The target is calpastatin, possibly a single domain of it.

Target sequence: MSDRHDLQRFVSAQETVWQQVIAELRSGHKRTHWMWFVFPQLQGLGHSAMARRYAISGLDEATAYLEHELLGSRLKTCCEIVNSLEGASVAQVFGHPDDLKFHSSMTLFAHVAGEQSPYQAALIKYFNGQEDAQTLRLLKQ

Starting binder sequence: MLEGFSKEEILELVLEELTKALEKDSDDSLSSAYFLAEKGGVKPDEKDIKLLEELKEKYKDNPKKVKAIEEILKKLQ

The two are predicted to dock like this:
């Protein structure tokens, strides 16, 4: 019962690609396929096998994700790197549709972590402070 | 990294995600197929290769989709 959300799935997925994720984010250009398990989004938004496997089931799981020593610190690190980039839009950094996934992910985690979080800072910097409407609708269910 | 999936299941997912990507012009499904093909550690059998070649023929007039199918074949090597 120590991992009732199976957060291990994220740890395992990140383990083999983590250095590549950091290198790509620092370069300002995502080039390889890792969005689903590095910037997870709420379930109901993506329909691929990977999107479904790494979907966050709700606020309880999002909270557990942020409280996880490794995953919480990694999400914060990745978000802070993105927030530090100069002269690039999220479309330039992530491409379509990963720019939309970034928006939904930052909306979810800002909702849990609050207005002083790096996730809220990402919404301010890249999305004019606008939350992802689809994520908000799903959270109300 | 793909815990909870058998090798047979991973290959079936690759083909399903590729088909979905081609039919619906879904970039997310295509990325999913690429990831599974590259990281899944599975090799296609003769039947699977034939199915992928048939997809190439079906989409032969769409170079972007043919290239996507060829990339899947390459990643499954």
């Amino acid at each position: 019962m120590s991992d009732r959300h199976d957060l291990q799935r994220f740890v395992s997925a990140q383990e083999t690609v983590w250095q590549q994720v950091i290198a790509e984010l620092r370069s300002g250009h995502k080039r390889t396929h890792w969005m689903w398990f590095v910037f997870p989004q709420l379930q109901g938004l993506g329909h691929s096998a990977m999107a479904r496997r790494y979907a966050i089931s709700g606020l309880d799981e999002a909270t557990a994700y942020l409280e996880h020593e490794l995953l919480g610190s990694r999400l914060k690190t990745c978000c802070e790197i993105v927030n530090s980039l100069e002269g690039a839009s999220v479309a330039q950094v992530f491409g379509h549709p990963d720019d939309l996934k970034f928006h939904s992910s930052m909306t979810l985690f800002a909702h849990v972590a609050g207005e002083q979080s790096p996730y809220q800072a990402a919404l301010i910097k890249y999305f004019n402070g606008q939350e992802d409407a689809q994520t908000l609708r799903l959270l109300k269910q | 990294m793909l815990e909870g999936f058998s090798k047979e299941e991973i290959l079936e997912l690759v083909l399903e995600e590729l088909t979905k990507a081609l039919e619906k012009d879904s970039d997310d499904s295509l990325s999913s197929a690429y990831f599974l093909a590259e990281k899944g550690g599975v090799k296609p059998d003769e039947k699977d290769i034939k199915l992928l070649e048939e997809l190439k023929e079906k989409y032969k007039d769409n170079p972007k989709k043919v290239k996507a199918i060829e990339e899947i074949l390459k990643k499954l090597q």

All structures and binding effects here are computed predictions, not experimental findings.

## Design 1: position 39

If lysine 39 is changed to histidine, predicted binding improves. Both side chains, on the binder's second helix, only graze the target's Val17, so the contacts don't explain the gain. This design becomes the baseline.

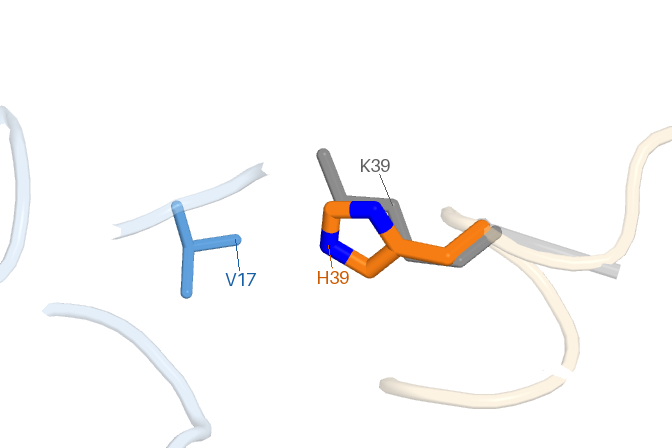
Lysine 39 to histidine beside the target's Val17, with the old side chain gray, the new one orange and the target blue. Only one of the repeated predictions is pictured each time, with dashes for its possible hydrogen bonds; the description keeps to bonds found in a majority of the models.

## Design 2: positions 13, 28 and 32

Computationally, the binder carrying leucine 13 to tyrosine, aspartate 28 to asparagine and serine 32 to asparagine binds far less well than the baseline. It finds no reliable placement. In the baseline, Asp28 hydrogen-bonds to the target's Trp36 and Ser48 and pairs with its Lys101, while Ser32 hydrogen-bonds to the target's Met50 backbone. Losing the salt bridge is a plausible cause, but the edits can't be separated. None is kept.

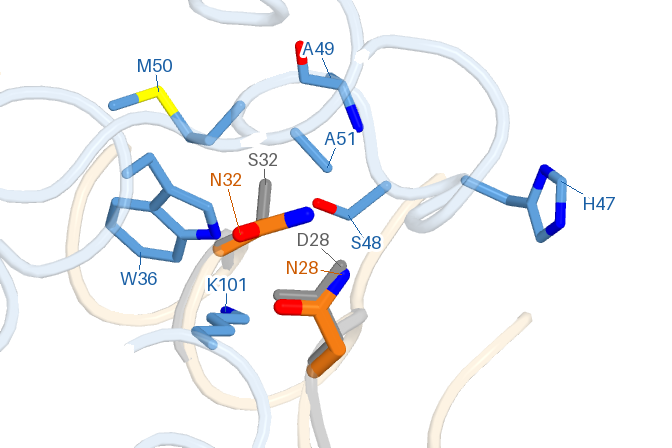
Aspartate 28 and serine 32 to asparagine, laid onto the earlier pose near the target's Trp36, Ser48, Met50 and Lys101.

## Design 3: position 17

With glutamate 17 to aspartate, predicted affinity moves upward. Either acid, on the first helix, lies against the target's Ser48 and Ala49 and hydrogen-bonds to the Ala49 backbone. The shorter one may hold that bond with less freedom to lose. Elsewhere, the binder's Lys20 gains a hydrogen bond to the target's His47 backbone, and its Tyr34 leaves the target's His33. Asp17 is carried forward.

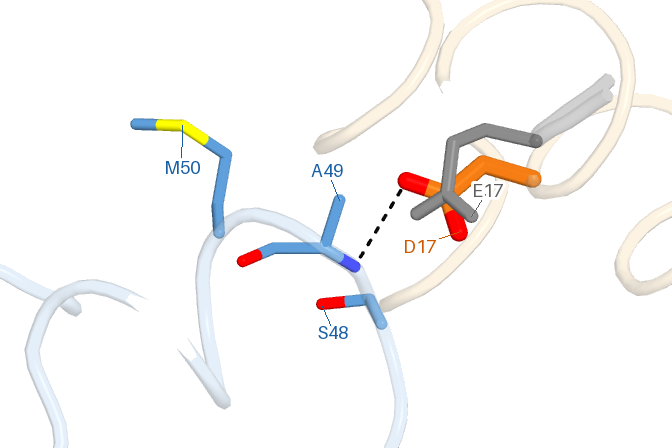
Glutamate 17 to aspartate beside the target's Ser48, Ala49 and Met50.

## Design 4: positions 3, 25 and 29

Changing glutamate 3 to tyrosine, aspartate 25 to asparagine and serine 29 to tyrosine is expected to improve binding. In the N-terminal loop, Tyr3 trades a hydrogen bond to the target's Ser12 for packing on its Ala13, keeping a backbone bond to its Arg53. Tyr29 rests on the target's His47 and Ser48, where serine hardly reached. Position 25 has no lasting contact either way.

The binder's Lys20 loses its new hydrogen bond, but also its unfavorable closeness to the target's Arg52. Added aromatic packing may help, though no edit is isolated. All three join the baseline.

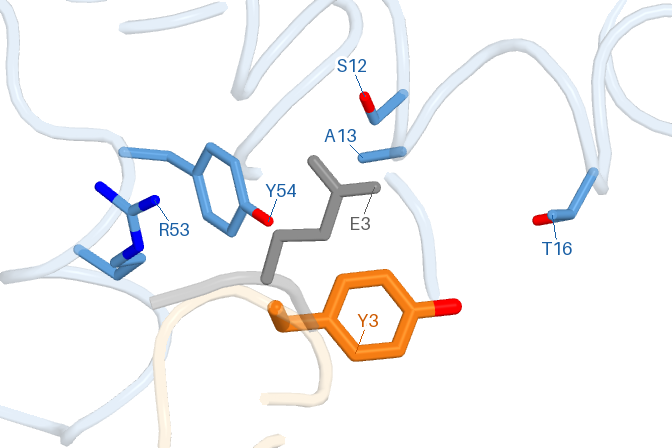
Glutamate 3 to tyrosine near the target's Ser12, Ala13, Thr16 and Arg53.

## Design 5: position 4

In the model, the binder carrying glycine 4 to proline compares unfavorably with the baseline. Proline packs against the target's Arg53, which glycine only brushes, but the binder's Tyr3, Phe5 and Asp27 lose their packing on the target's Ala13, Ala49 and Pro97, respectively. The ring probably restricts a loop that needs to bend here. Glycine stays.

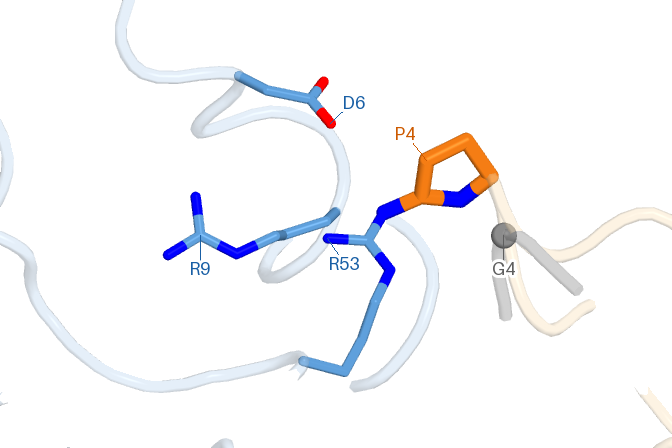
Glycine 4 to proline near the target's Asp6, Arg9 and Arg53.

## Design 6: positions 5, 13 and 17

Under phenylalanine 5 to glutamine, leucine 13 to asparagine and aspartate 17 to phenylalanine, predicted affinity falls steeply. The model cannot place this binder with confidence. All three original residues meet the target's Ala49. The edits make two hydrophobic contacts polar and remove the acid that bonds to its backbone, and any of these could be responsible. The baseline stands.

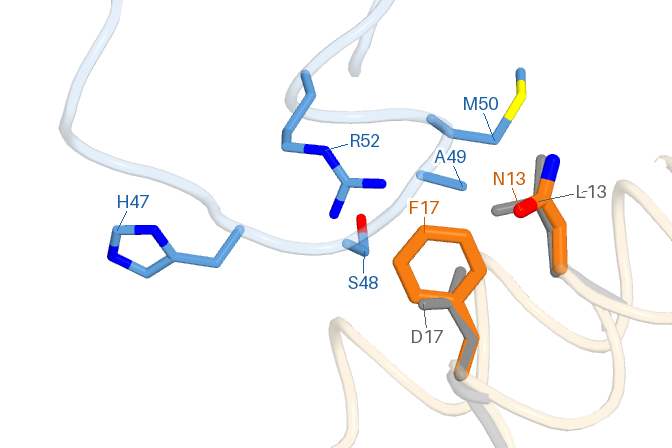
Aspartate 17 to phenylalanine and leucine 13 to asparagine, laid onto the earlier pose near the target's Ser48, Ala49 and Arg52.

## Design 7: position 35

If phenylalanine 35 becomes histidine, predicted binding is badly compromised. From the second helix, Phe35 packs against the target's His33, Trp36, Phe37 and Met50. Histidine keeps most of this but loses His33, and the binder's Phe5 slips off the target's Ala49. A smaller, polar ring seems a poor match for this largely hydrophobic patch, so Phe35 remains.

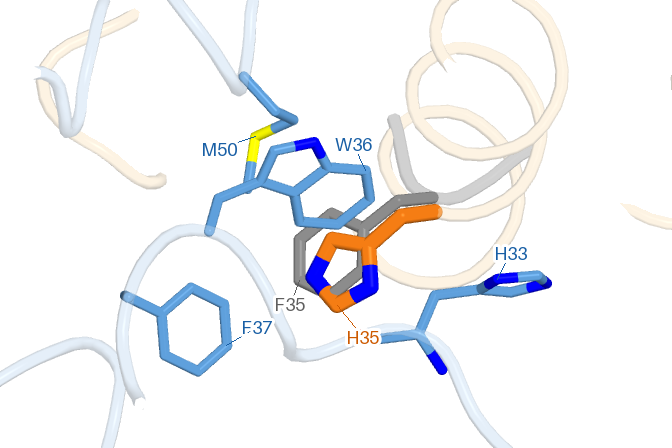
Phenylalanine 35 to histidine among the target's His33, Trp36, Phe37 and Met50.

## Design 8: position 13

Computationally, the binder with leucine 13 to aspartate binds far more weakly than the baseline. No dependable pose emerges. Leu13 packs on the target's Ala49, and a carboxylate pressed against that methyl group would presumably shed water with nothing in return. This edit alone is enough to upset the modelled complex, and it is dropped.

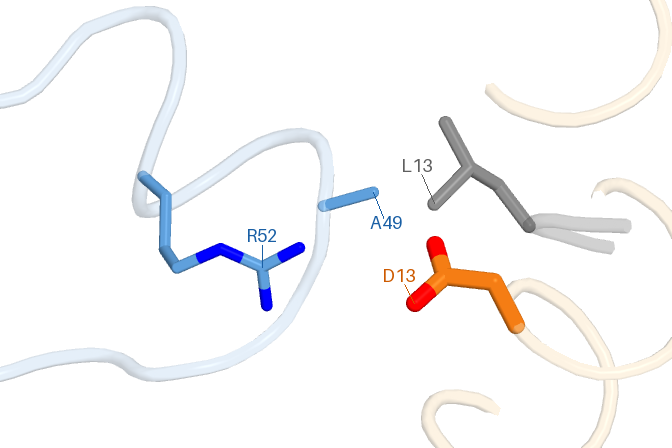
Leucine 13 to aspartate, laid onto the earlier pose near the target's Ala49 and Arg52.

## Design 9: positions 5, 32 and 35

With phenylalanine 5 to methionine, serine 32 to tryptophan and phenylalanine 35 to tyrosine, predicted affinity drops sharply. The binder shifts. Trp32 gives up serine's hydrogen bond to the target's Met50 backbone and lies on its His33 and Trp36, leaving Tyr35 with only His33. Met5 keeps the target's Arg53 but not its Ala49, and the binder's Tyr3 and Asp28 each lose an existing hydrogen bond. Tryptophan may be crowding out its neighbor, though it isn't tested alone. The set is discarded.

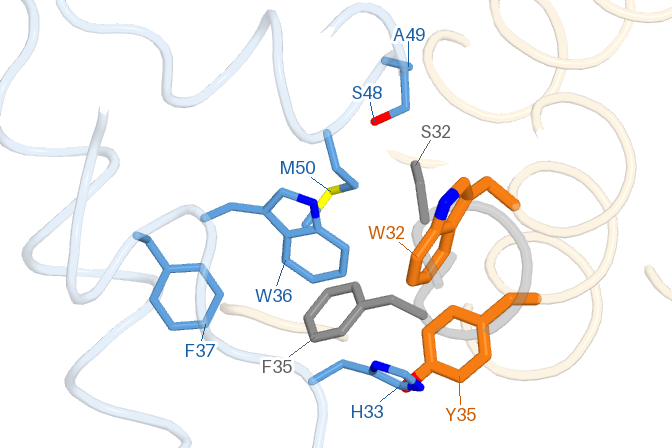
Serine 32 to tryptophan and phenylalanine 35 to tyrosine near the target's His33, Trp36, Phe37 and Met50.

## Design 10: position 5

Changing phenylalanine 5 to tyrosine is expected to weaken binding severely. The binder no longer settles into a credible pose. Phe5 packs against the target's Ala49 and Arg53, and the only addition is a hydroxyl, which suggests the site lacks either room or a partner for it. The baseline is unchanged.

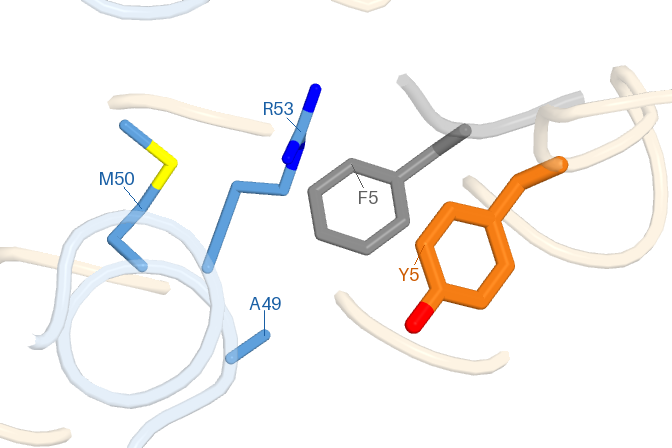
Phenylalanine 5 to tyrosine, laid onto the earlier pose near the target's Ala49, Met50 and Arg53.

## Design 11: position 4

In the model, the binder carrying glycine 4 to phenylalanine binds much less well than the baseline. It adopts a different pose, with Phe4 skimming the target's Gly44, Leu45 and His47 instead of sitting near Arg53. Taken with the proline result, this suggests the loop needs glycine's small size or backbone freedom. Gly4 is retained.

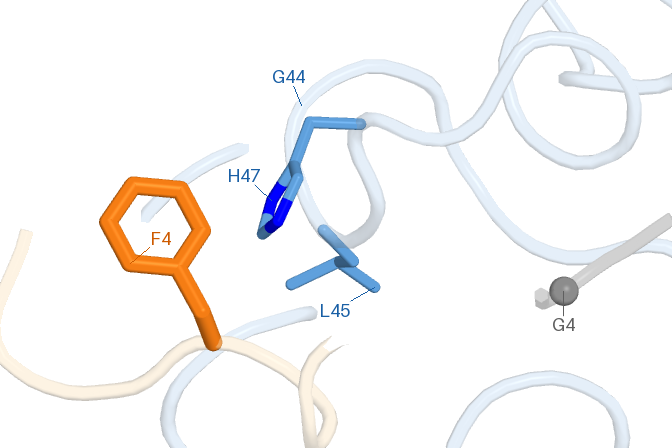
Glycine 4 to phenylalanine near the target's Gly44, Leu45 and His47, with the old binder laid onto the new pose.

## Design 12: positions 2 and 5

Under leucine 2 to isoleucine and phenylalanine 5 to methionine, predicted affinity rises. Ile2 lightly touches the target's Arg53 and Tyr54, where leucine had no stable contact, and Met5 keeps Arg53 while releasing Ala49. The binder's Tyr3 moves off the target's Ala13 to hydrogen-bond with its Asp6 and pack on its Gln8 and Arg9. The reseated loop may explain the gain, though neither edit can claim it alone. Both are kept, and Met5 now looks an unlikely sole culprit in design 9.

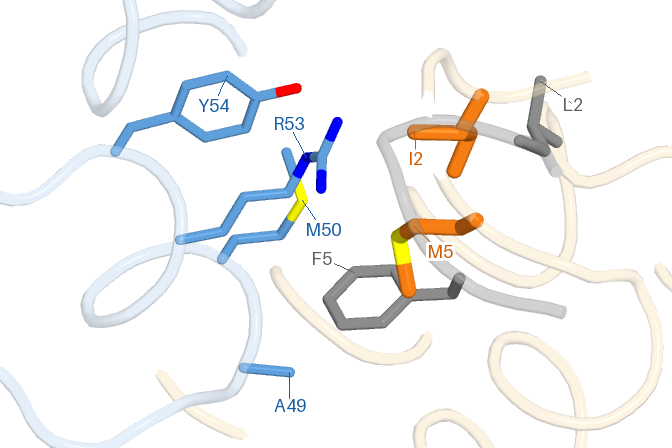
Phenylalanine 5 to methionine and leucine 2 to isoleucine near the target's Ala49, Met50, Arg53 and Tyr54.

## Design 13: positions 1, 15 and 26

If methionine 1 goes to glycine, leucine 15 to methionine and serine 26 to aspartate, predicted binding improves. None of these positions holds a steady target contact before or after. The binder's Phe35 regains packing on the target's His33, which had lapsed, but the contacts don't show why. All three edits are carried forward.

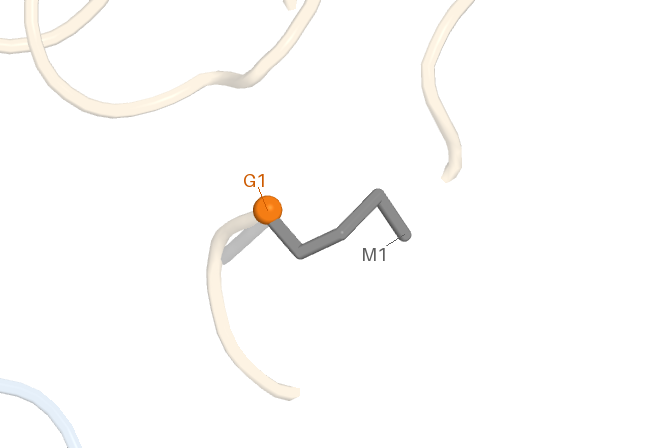
Methionine 1 to glycine, with no target residue close enough to draw.

## Design 14: position 36

Computationally, the binder carrying leucine 36 to aspartate falls far below the baseline. Leu36 packs on the target's Met50, whereas aspartate forms a salt bridge with its Arg53. The binder's Tyr3 also turns toward Arg53, abandoning the target's Asp6, Gln8 and Arg9. The charge pair apparently cannot repay the lost packing and the disturbed loop. Leucine stays.

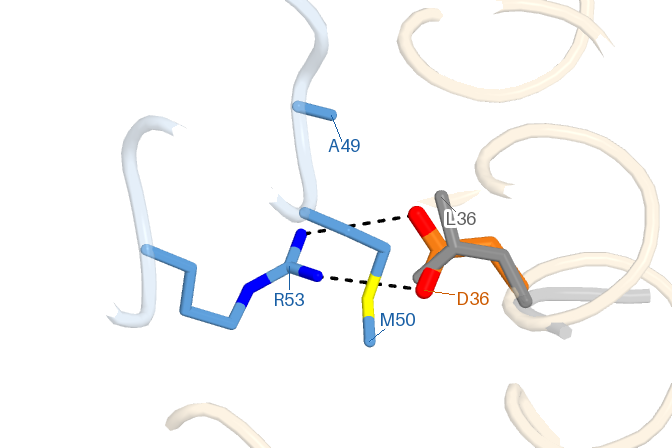
Leucine 36 to aspartate near the target's Ala49, Met50 and Arg53.

## Design 15: positions 5 and 17

With methionine 5 to isoleucine and aspartate 17 to methionine, predicted affinity moves far downward. Ile5 loses hold of the target's Arg53. Met17 still lies on the target's Ser48 and Ala49 but loses the backbone hydrogen bond. The binder's Tyr3 again leaves its site, and a new bond from its Ser32 to the target's Ser48 doesn't compensate. Either edit could be responsible, and neither is kept.

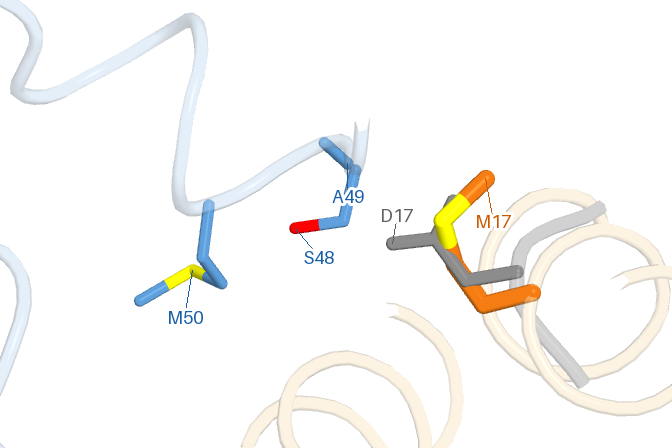
Aspartate 17 to methionine beside the target's Ser48, Ala49 and Met50.

## Design 16: positions 2, 13 and 35

Changing isoleucine 2 to leucine, leucine 13 to valine and phenylalanine 35 to tyrosine is expected to weaken binding. Leu2 loses the light touch on the target's Arg53 and Tyr54, and the shorter Val13 scarcely reaches its Ala49. Tyr35 keeps all of phenylalanine's partners, so the thinner packing elsewhere may be the cause, though a cost from the hydroxyl can't be excluded. The baseline holds.

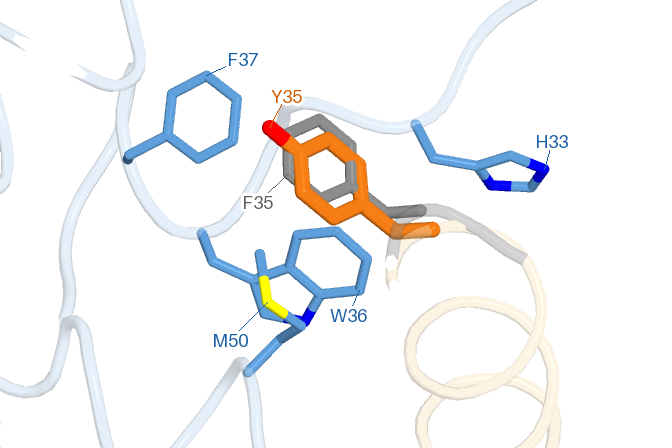
Phenylalanine 35 to tyrosine among the target's His33, Trp36, Phe37 and Met50.

## What the target wants

The best design is design 13, predicted to bind far better than the starting binder, with a confidently modelled interface.

Final sequence: GIYGMSKEEILELVMEDLTKALEKNDDDYLSSAYFLAEHGGVKPDEKDIKLLEELKEKYKDNPKKVKAIEEILKKLQ

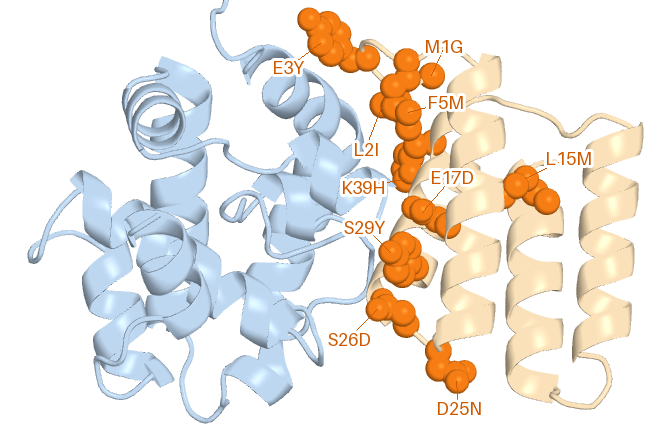
The final complex, with the target pale blue, the binder pale orange and side chains that differ from the start as orange spheres.

The predictions favor a hydrophobic center, with the binder's Phe35 against the target's His33, Trp36, Phe37 and Met50, Leu36 on Met50, and Leu13 on Ala49. Around it, they favor short polar side chains: Asp17 bonded to the target's Ala49 backbone, Ser32 to its Met50 backbone, Ser31 to its His33, and Asp28 to its Trp36, Ser48 and Lys101. Of these, only position 17 is tested alone, and Ser31 is never varied.

In the binder's N-terminal loop, the predictions favor glycine at 4 and methionine or phenylalanine at 5, against the target's Arg53. Tyr3, reaching the target's Asp6, Gln8 and Arg9, and Tyr29, covering its His47 and Ser48, add aromatic packing, though they arrive together.

The clearest things to avoid, by these predictions, are aspartate at 13 or 36, even where it makes a salt bridge, histidine at 35, tyrosine at 5, and a rigid or bulky residue at 4. Larger side chains at 32 are also suspect, on the evidence of combined edits only.